Student: The target is a Fic family protein from Persicobacter: MRKFTYLSKASLLEIQATSINRFGGLHGIKSPEHEGLIDSVLSHIQNDDYYPDLVSKSTFLYWSLIKNHCFQDGNKRVALASVISFWFGNGVDPDRISDFVRDQGANLTENIAGGKVEREELYQIIAKVLDEPSAMQ

The starting design is an antibody Fv: VH: EVQLVQSGAEVKKPGESLKISCKGSGYTFTLYLIGWVRQMPGKGLEWMGIINPGYSRIRYSPSFQGQVTISADKSISTAYLQWSSLKASDTAMYYCARFDQTDPNYDFWGQGTLVTVSS VL: DIQMTQSPSSLSASVGDRVTITCRASQSVYNFLNWYQQKPGKAPKLLIYAATSLQSGVPSRFSGSGSGTDFTLTISSLQPEDFATYYCQQTNSDIQTFGQGTKVEVK

How does it sit?

Tutor: All structures and binding outcomes here are computer predictions, not measurements. Numbering runs sequentially along each chain, and residues not marked heavy or light are the target's. Heavy CDR-H3 reaches Trp63 and Arg119, CDR-H2 covers the loop from Asp48 to Asp53, and the light chain meets the helix bearing Ser40 and His44. Our reference is the best design so far.

Student: Light Tyr30, in CDR-L1, rests against Asp39 and Ser40. How does tyrosine 30 to lysine compare with the reference?

Tutor: It is predicted to bind far worse. Lysine touches Ser40 and Ser43, making no salt bridge with Asp39. The contacts hardly explain so large a drop.

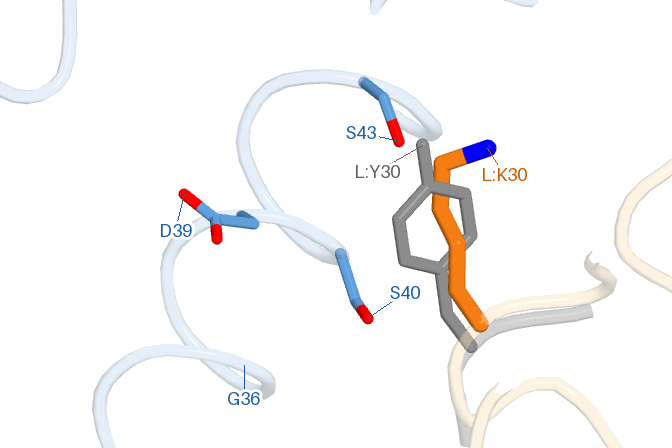
Light tyrosine 30 to lysine by Asp39 and Ser40, with the old side chain gray, the new orange and target residues blue. Dashes in these pictures mark polar contacts in a single prediction; only those that persist from model to model count as bonds in the text.

Student: Light Phe32 contacts Ser40 and His44, while light Asn92 grazes His44 and Asn47. What do phenylalanine 32 to leucine and asparagine 92 to tyrosine do together?

Tutor: They erode predicted binding. Both meet His44, the tyrosine adding a backbone hydrogen bond, but leucine loses Ser40. Neither can be blamed alone.

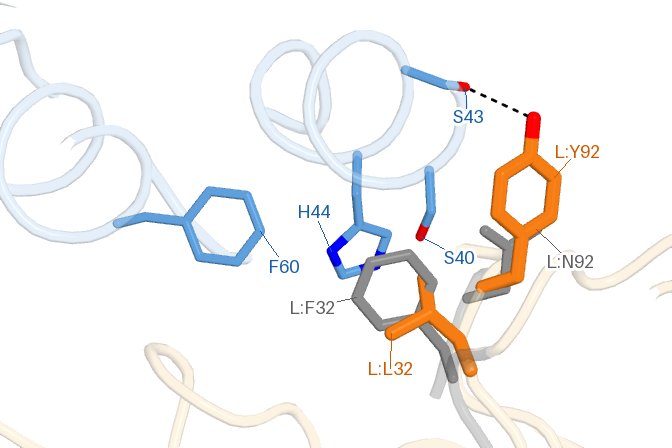
Light phenylalanine 32 to leucine and asparagine 92 to tyrosine, near Ser40 and His44.

Student: Heavy Leu31, in CDR-H1, touches Glu120 and Tyr123; heavy Thr102 touches Trp63 and Arg119. Do leucine 31 to tyrosine and threonine 102 to leucine give a better binder?

Tutor: Yes, predicted far better, and this becomes the reference. Tyrosine adds packing and a hydrogen bond to Met136. Leucine additionally reaches Thr59, Phe60 and Tyr123, plausibly filling an aromatic pocket, though either mutation could contribute.

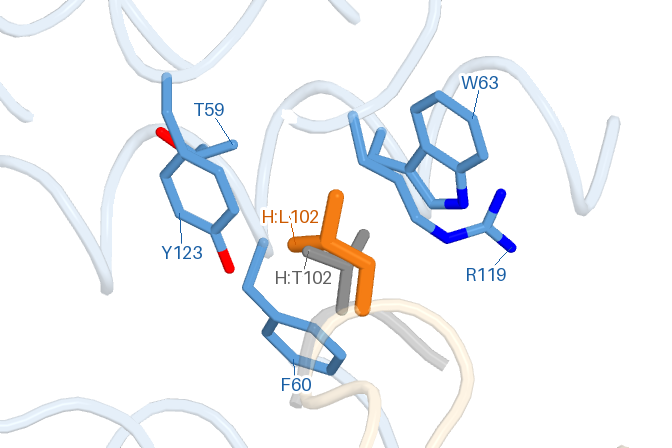
Heavy threonine 102 to leucine among Thr59, Phe60, Trp63, Arg119 and Tyr123.

Student: Heavy Asp103 hydrogen-bonds to Trp63 and forms a salt bridge with Arg119. Does aspartate 103 to tyrosine raise, lower or preserve binding?

Tutor: It sharply lowers predicted binding. Tyrosine keeps a hydrogen bond to Trp63 but cannot pair charges with Arg119, the likely cost. Heavy Thr28 also loses its bonds to Glu120.

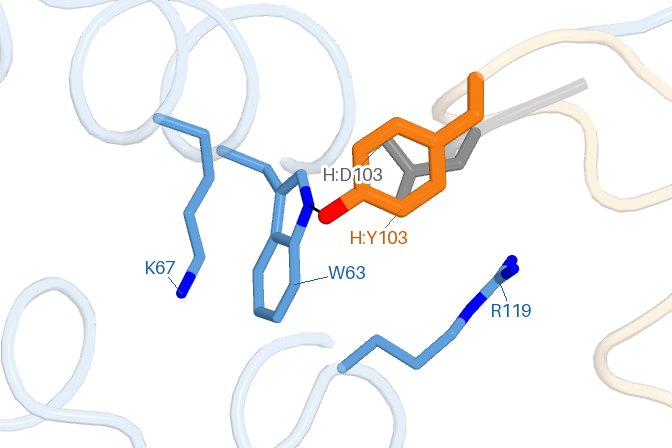
Heavy aspartate 103 to tyrosine beside Trp63 and Arg119.

Student: Back to light Tyr30, against Asp39 and Ser40. How does tyrosine 30 to glutamine compare?

Tutor: It is expected to bind comparably while touching only Ser40. The ring seems dispensable, so lysine's trouble may have been its charge.

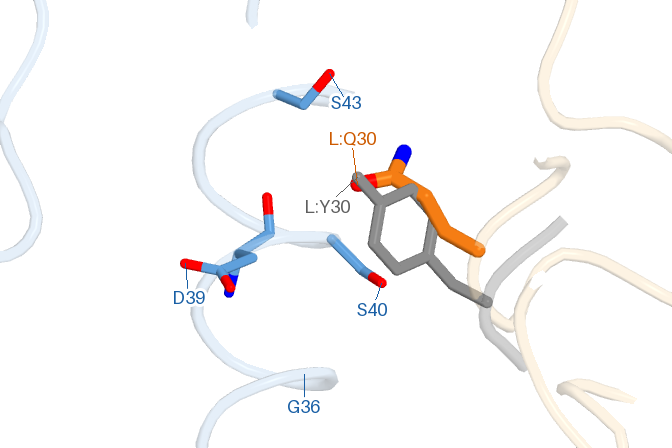
Light tyrosine 30 to glutamine near Asp39 and Ser40.

Student: Heavy Tyr31 contacts Glu120, Tyr123 and Met136; heavy Asn52 only brushes Asp49 and Pro52. What about tyrosine 31 to serine with asparagine 52 to phenylalanine?

Tutor: They leave predicted binding as is. Serine keeps only Met136, while phenylalanine lies against Pro52 and Met136, possibly offsetting the lost packing.

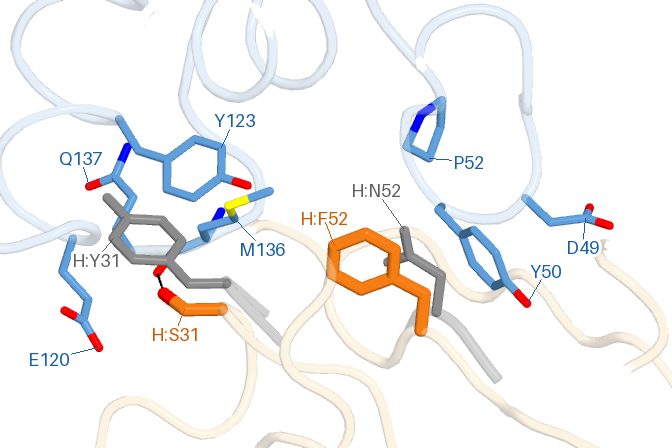
Heavy tyrosine 31 to serine and asparagine 52 to phenylalanine, around Pro52, Tyr123 and Met136.

Student: Heavy Leu102 nestles among Thr59, Phe60, Trp63, Arg119 and Tyr123. Is leucine 102 to glutamine an improvement?

Tutor: No, it is predicted worse. Glutamine loses Trp63 and Tyr123, suggesting that these rings prefer a nonpolar partner.

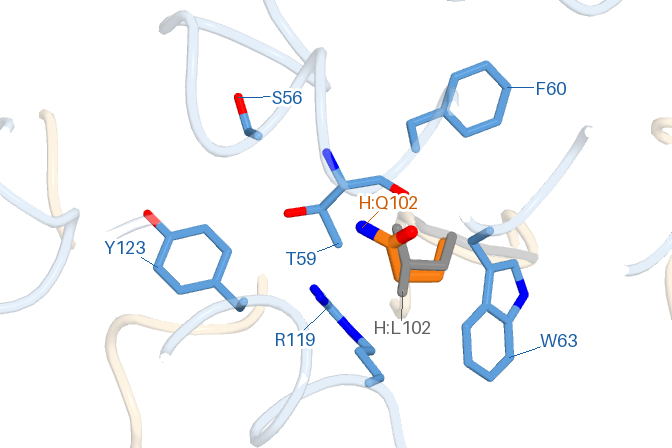
Heavy leucine 102 to glutamine near Phe60, Trp63 and Tyr123.

Student: Heavy Tyr55 covers Pro52, Asp53 and Ala135, hydrogen-bonding to Asp53, Ser134 and the Ala135 backbone. Does tyrosine 55 to glutamate move binding either way?

Tutor: Predicted binding is preserved. Glutamate still touches Pro52 and Ala135, so the lost hydrogen bonds apparently add little.

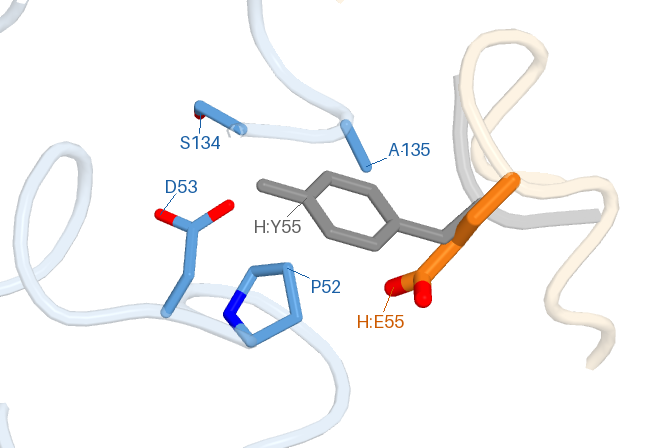
Heavy tyrosine 55 to glutamate near Pro52, Asp53 and Ala135.

Student: Heavy Asn52 scarcely reaches Asp49 and Pro52. How does asparagine 52 to glutamine compare?

Tutor: It is predicted to bind better and becomes the reference. The longer side chain reaches Ala135, and heavy Tyr55 settles against Ser134, perhaps making a snugger fit.

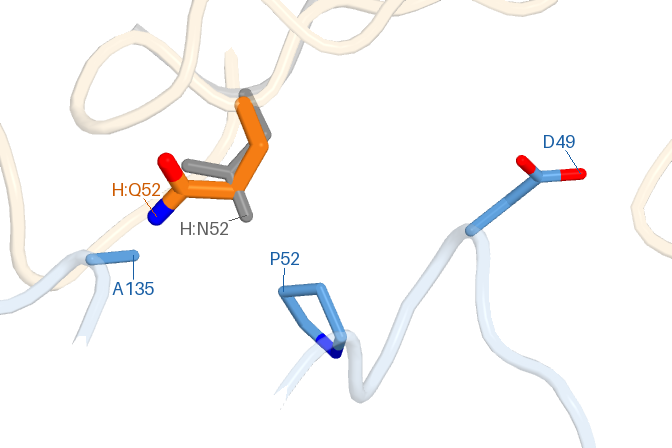
Heavy asparagine 52 to glutamine near Pro52 and Ala135.

Student: Light Thr91, in CDR-L3, skims His44 and Tyr50. What does threonine 91 to serine do?

Tutor: It leaves computed binding about level. Its backbone hydrogen-bonds to His44, while heavy Gln101 loses a bond to Tyr50, possibly an even trade.

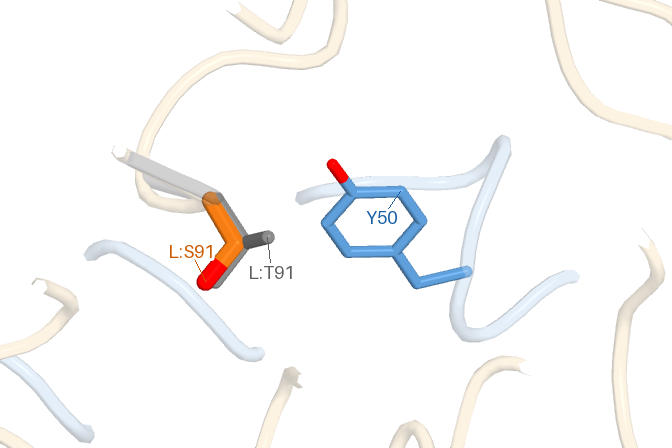
Light threonine 91 to serine beside Tyr50.

Student: Light Phe32 leans on Ser40 and His44. Does phenylalanine 32 to lysine make a better binder?

Tutor: No, it is predicted comparable. Lysine's carbon chain lies along His44 and it hydrogen-bonds to Ser40, apparently standing in for the ring.

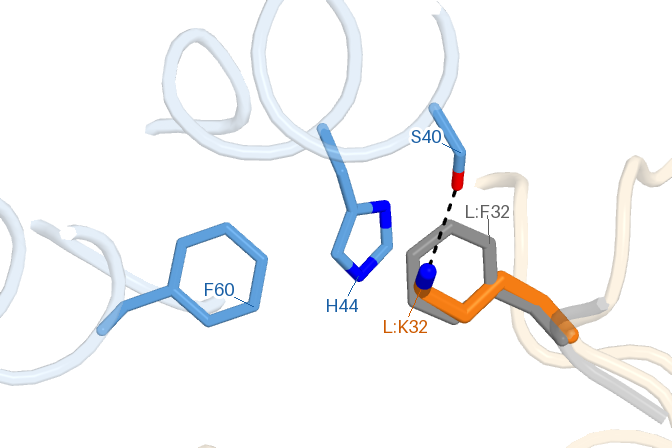
Light phenylalanine 32 to lysine near Ser40 and His44.

Student: Heavy Gln52 touches Ala135, and light Thr91 skims His44 and Tyr50. Do glutamine 52 to tyrosine and threonine 91 to tryptophan raise, lower or preserve binding?

Tutor: They lower it in the prediction. Both rings press on Tyr50, tyrosine also meeting Pro52 and tryptophan His44 and Tyr51. Heavy Tyr55 and Gln101 lose hydrogen bonds, so the combined bulk may disturb the fit.

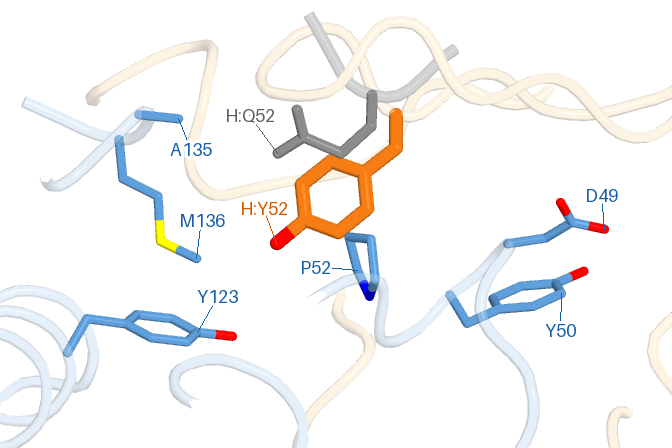
Heavy glutamine 52 to tyrosine near Tyr50, Pro52 and Ala135.

Student: Heavy Phe99, in CDR-H3, lies against Tyr50. How does phenylalanine 99 to tyrosine compare?

Tutor: It is predicted to bind better, giving a new reference. The ring stays on Tyr50. Heavy Thr30 and Tyr31 gain hydrogen bonds to the Ala135 and Met136 backbone, while heavy Arg59 loses its salt bridge with Asp49. The hydroxyl may act indirectly, by shifting the fit.

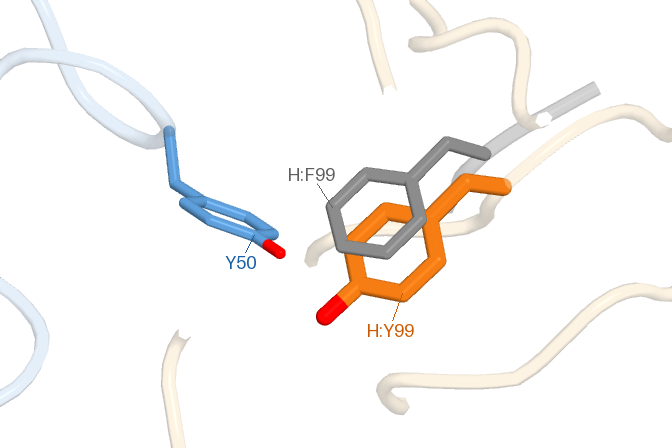
Heavy phenylalanine 99 to tyrosine beside Tyr50.

Student: Heavy Tyr55 spans Pro52, Asp53, Ser134 and Ala135; light Thr91 grazes His44. What do tyrosine 55 to leucine and threonine 91 to valine change?

Tutor: Predicted binding stays much the same. Leucine retains Pro52 and Ala135, which may suffice, and valine remains marginal to the interface.

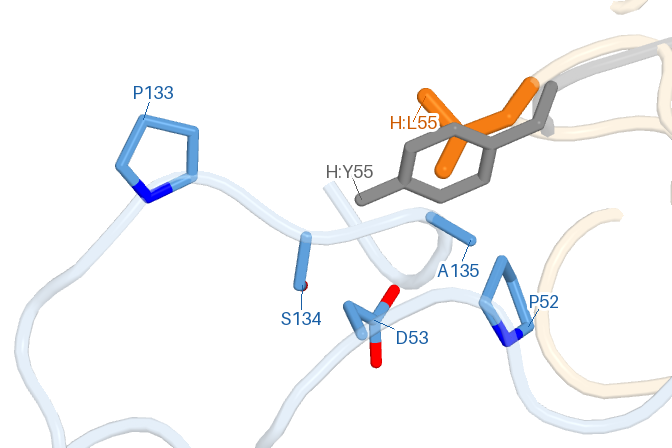
Heavy tyrosine 55 to leucine near Pro52, Asp53 and Ala135.

Student: Heavy Tyr31 touches Glu120, Tyr123 and Met136, bonding to the Met136 backbone. Is tyrosine 31 to histidine better?

Tutor: No, predicted comparable. Histidine holds Tyr123 and Met136 and hydrogen-bonds to Glu120, so a smaller polar ring seems adequate.

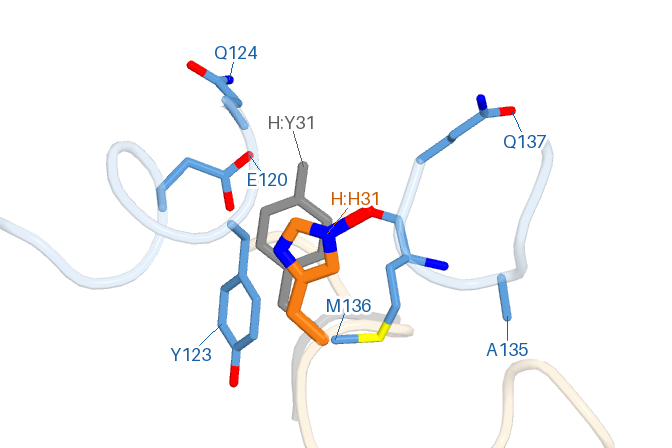
Heavy tyrosine 31 to histidine among Glu120, Tyr123 and Met136.

Student: Heavy Gln52 now rests on Pro52. Does reverting glutamine 52 to asparagine raise, lower or preserve binding?

Tutor: It preserves predicted binding. Asparagine touches Pro52 and hydrogen-bonds to the Tyr50 backbone. Glutamine's earlier advantage may depend on its surroundings, since it no longer reaches Ala135.

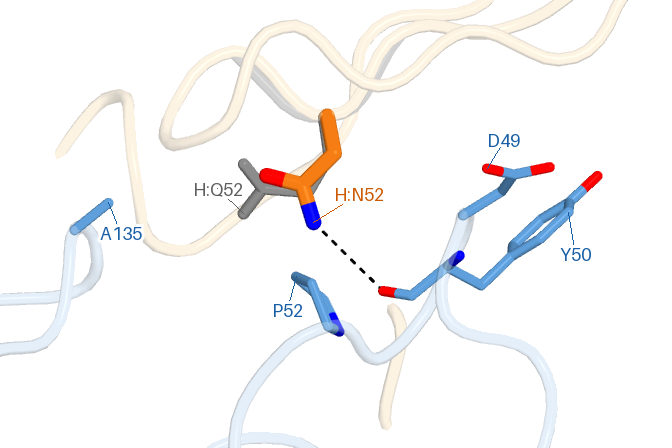
Heavy glutamine 52 to asparagine near Tyr50 and Pro52.

Student: Heavy Tyr55 still spans Pro52, Asp53, Ser134 and Ala135. How does tyrosine 55 to leucine compare on its own?

Tutor: It is expected to bind comparably. Like glutamate, leucine keeps Pro52 and Ala135, again suggesting that tyrosine's hydrogen bonds are optional.

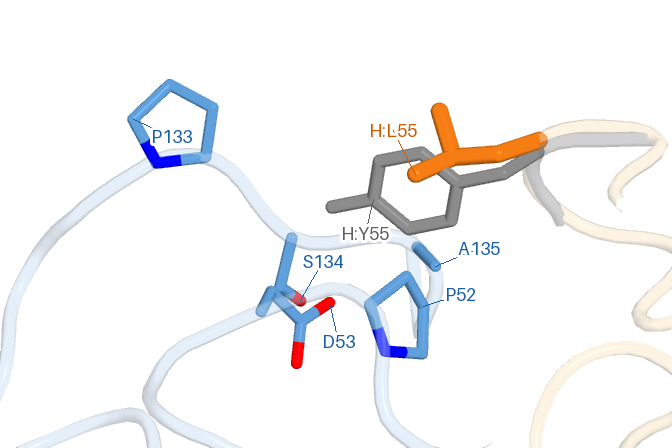
Heavy tyrosine 55 to leucine, alone, near Pro52 and Ala135.

Student: Which design comes out best?

Tutor: The one carrying heavy Tyr31, Gln52, Tyr99 and Leu102, predicted to bind far better than the start: VH: EVQLVQSGAEVKKPGESLKISCKGSGYTFTYYLIGWVRQMPGKGLEWMGIIQPGYSRIRYSPSFQGQVTISADKSISTAYLQWSSLKASDTAMYYCARYDQLDPNYDFWGQGTLVTVSS VL: DIQMTQSPSSLSASVGDRVTITCRASQSVYNFLNWYQQKPGKAPKLLIYAATSLQSGVPSRFSGSGSGTDFTLTISSLQPEDFATYYCQQTNSDIQTFGQGTKVEVK

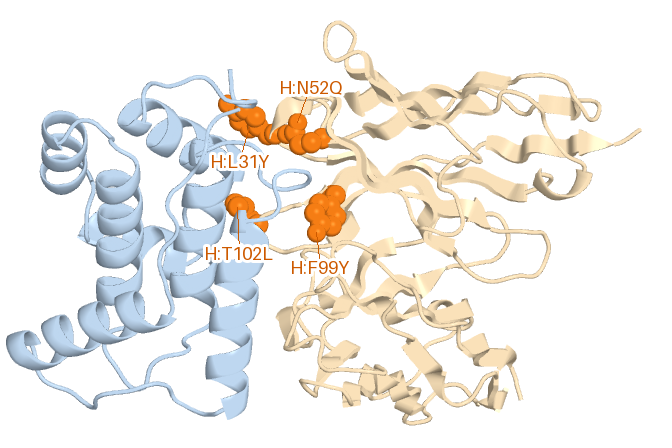
The final complex, target pale blue and binder pale orange, with side chains differing from the start as orange spheres.

Student: So what does this target want?

Tutor: The predictions point chiefly to CDR-H3. They favor nonpolar leucine at heavy 102 against Phe60, Trp63 and Tyr123, aspartate at heavy 103 pairing with Arg119, and tyrosine at heavy 99 against Tyr50. Glutamine suits heavy 52, though asparagine matches it once heavy Tyr99 is present. Heavy 31 and 55 accept varied side chains that keep touching Met136, and Pro52 and Ala135, respectively. The predictions disfavor lysine at light 30, glutamine at heavy 102, tyrosine at heavy 103, light Leu32 combined with light Tyr92, and large rings at heavy 52 and light 91 together.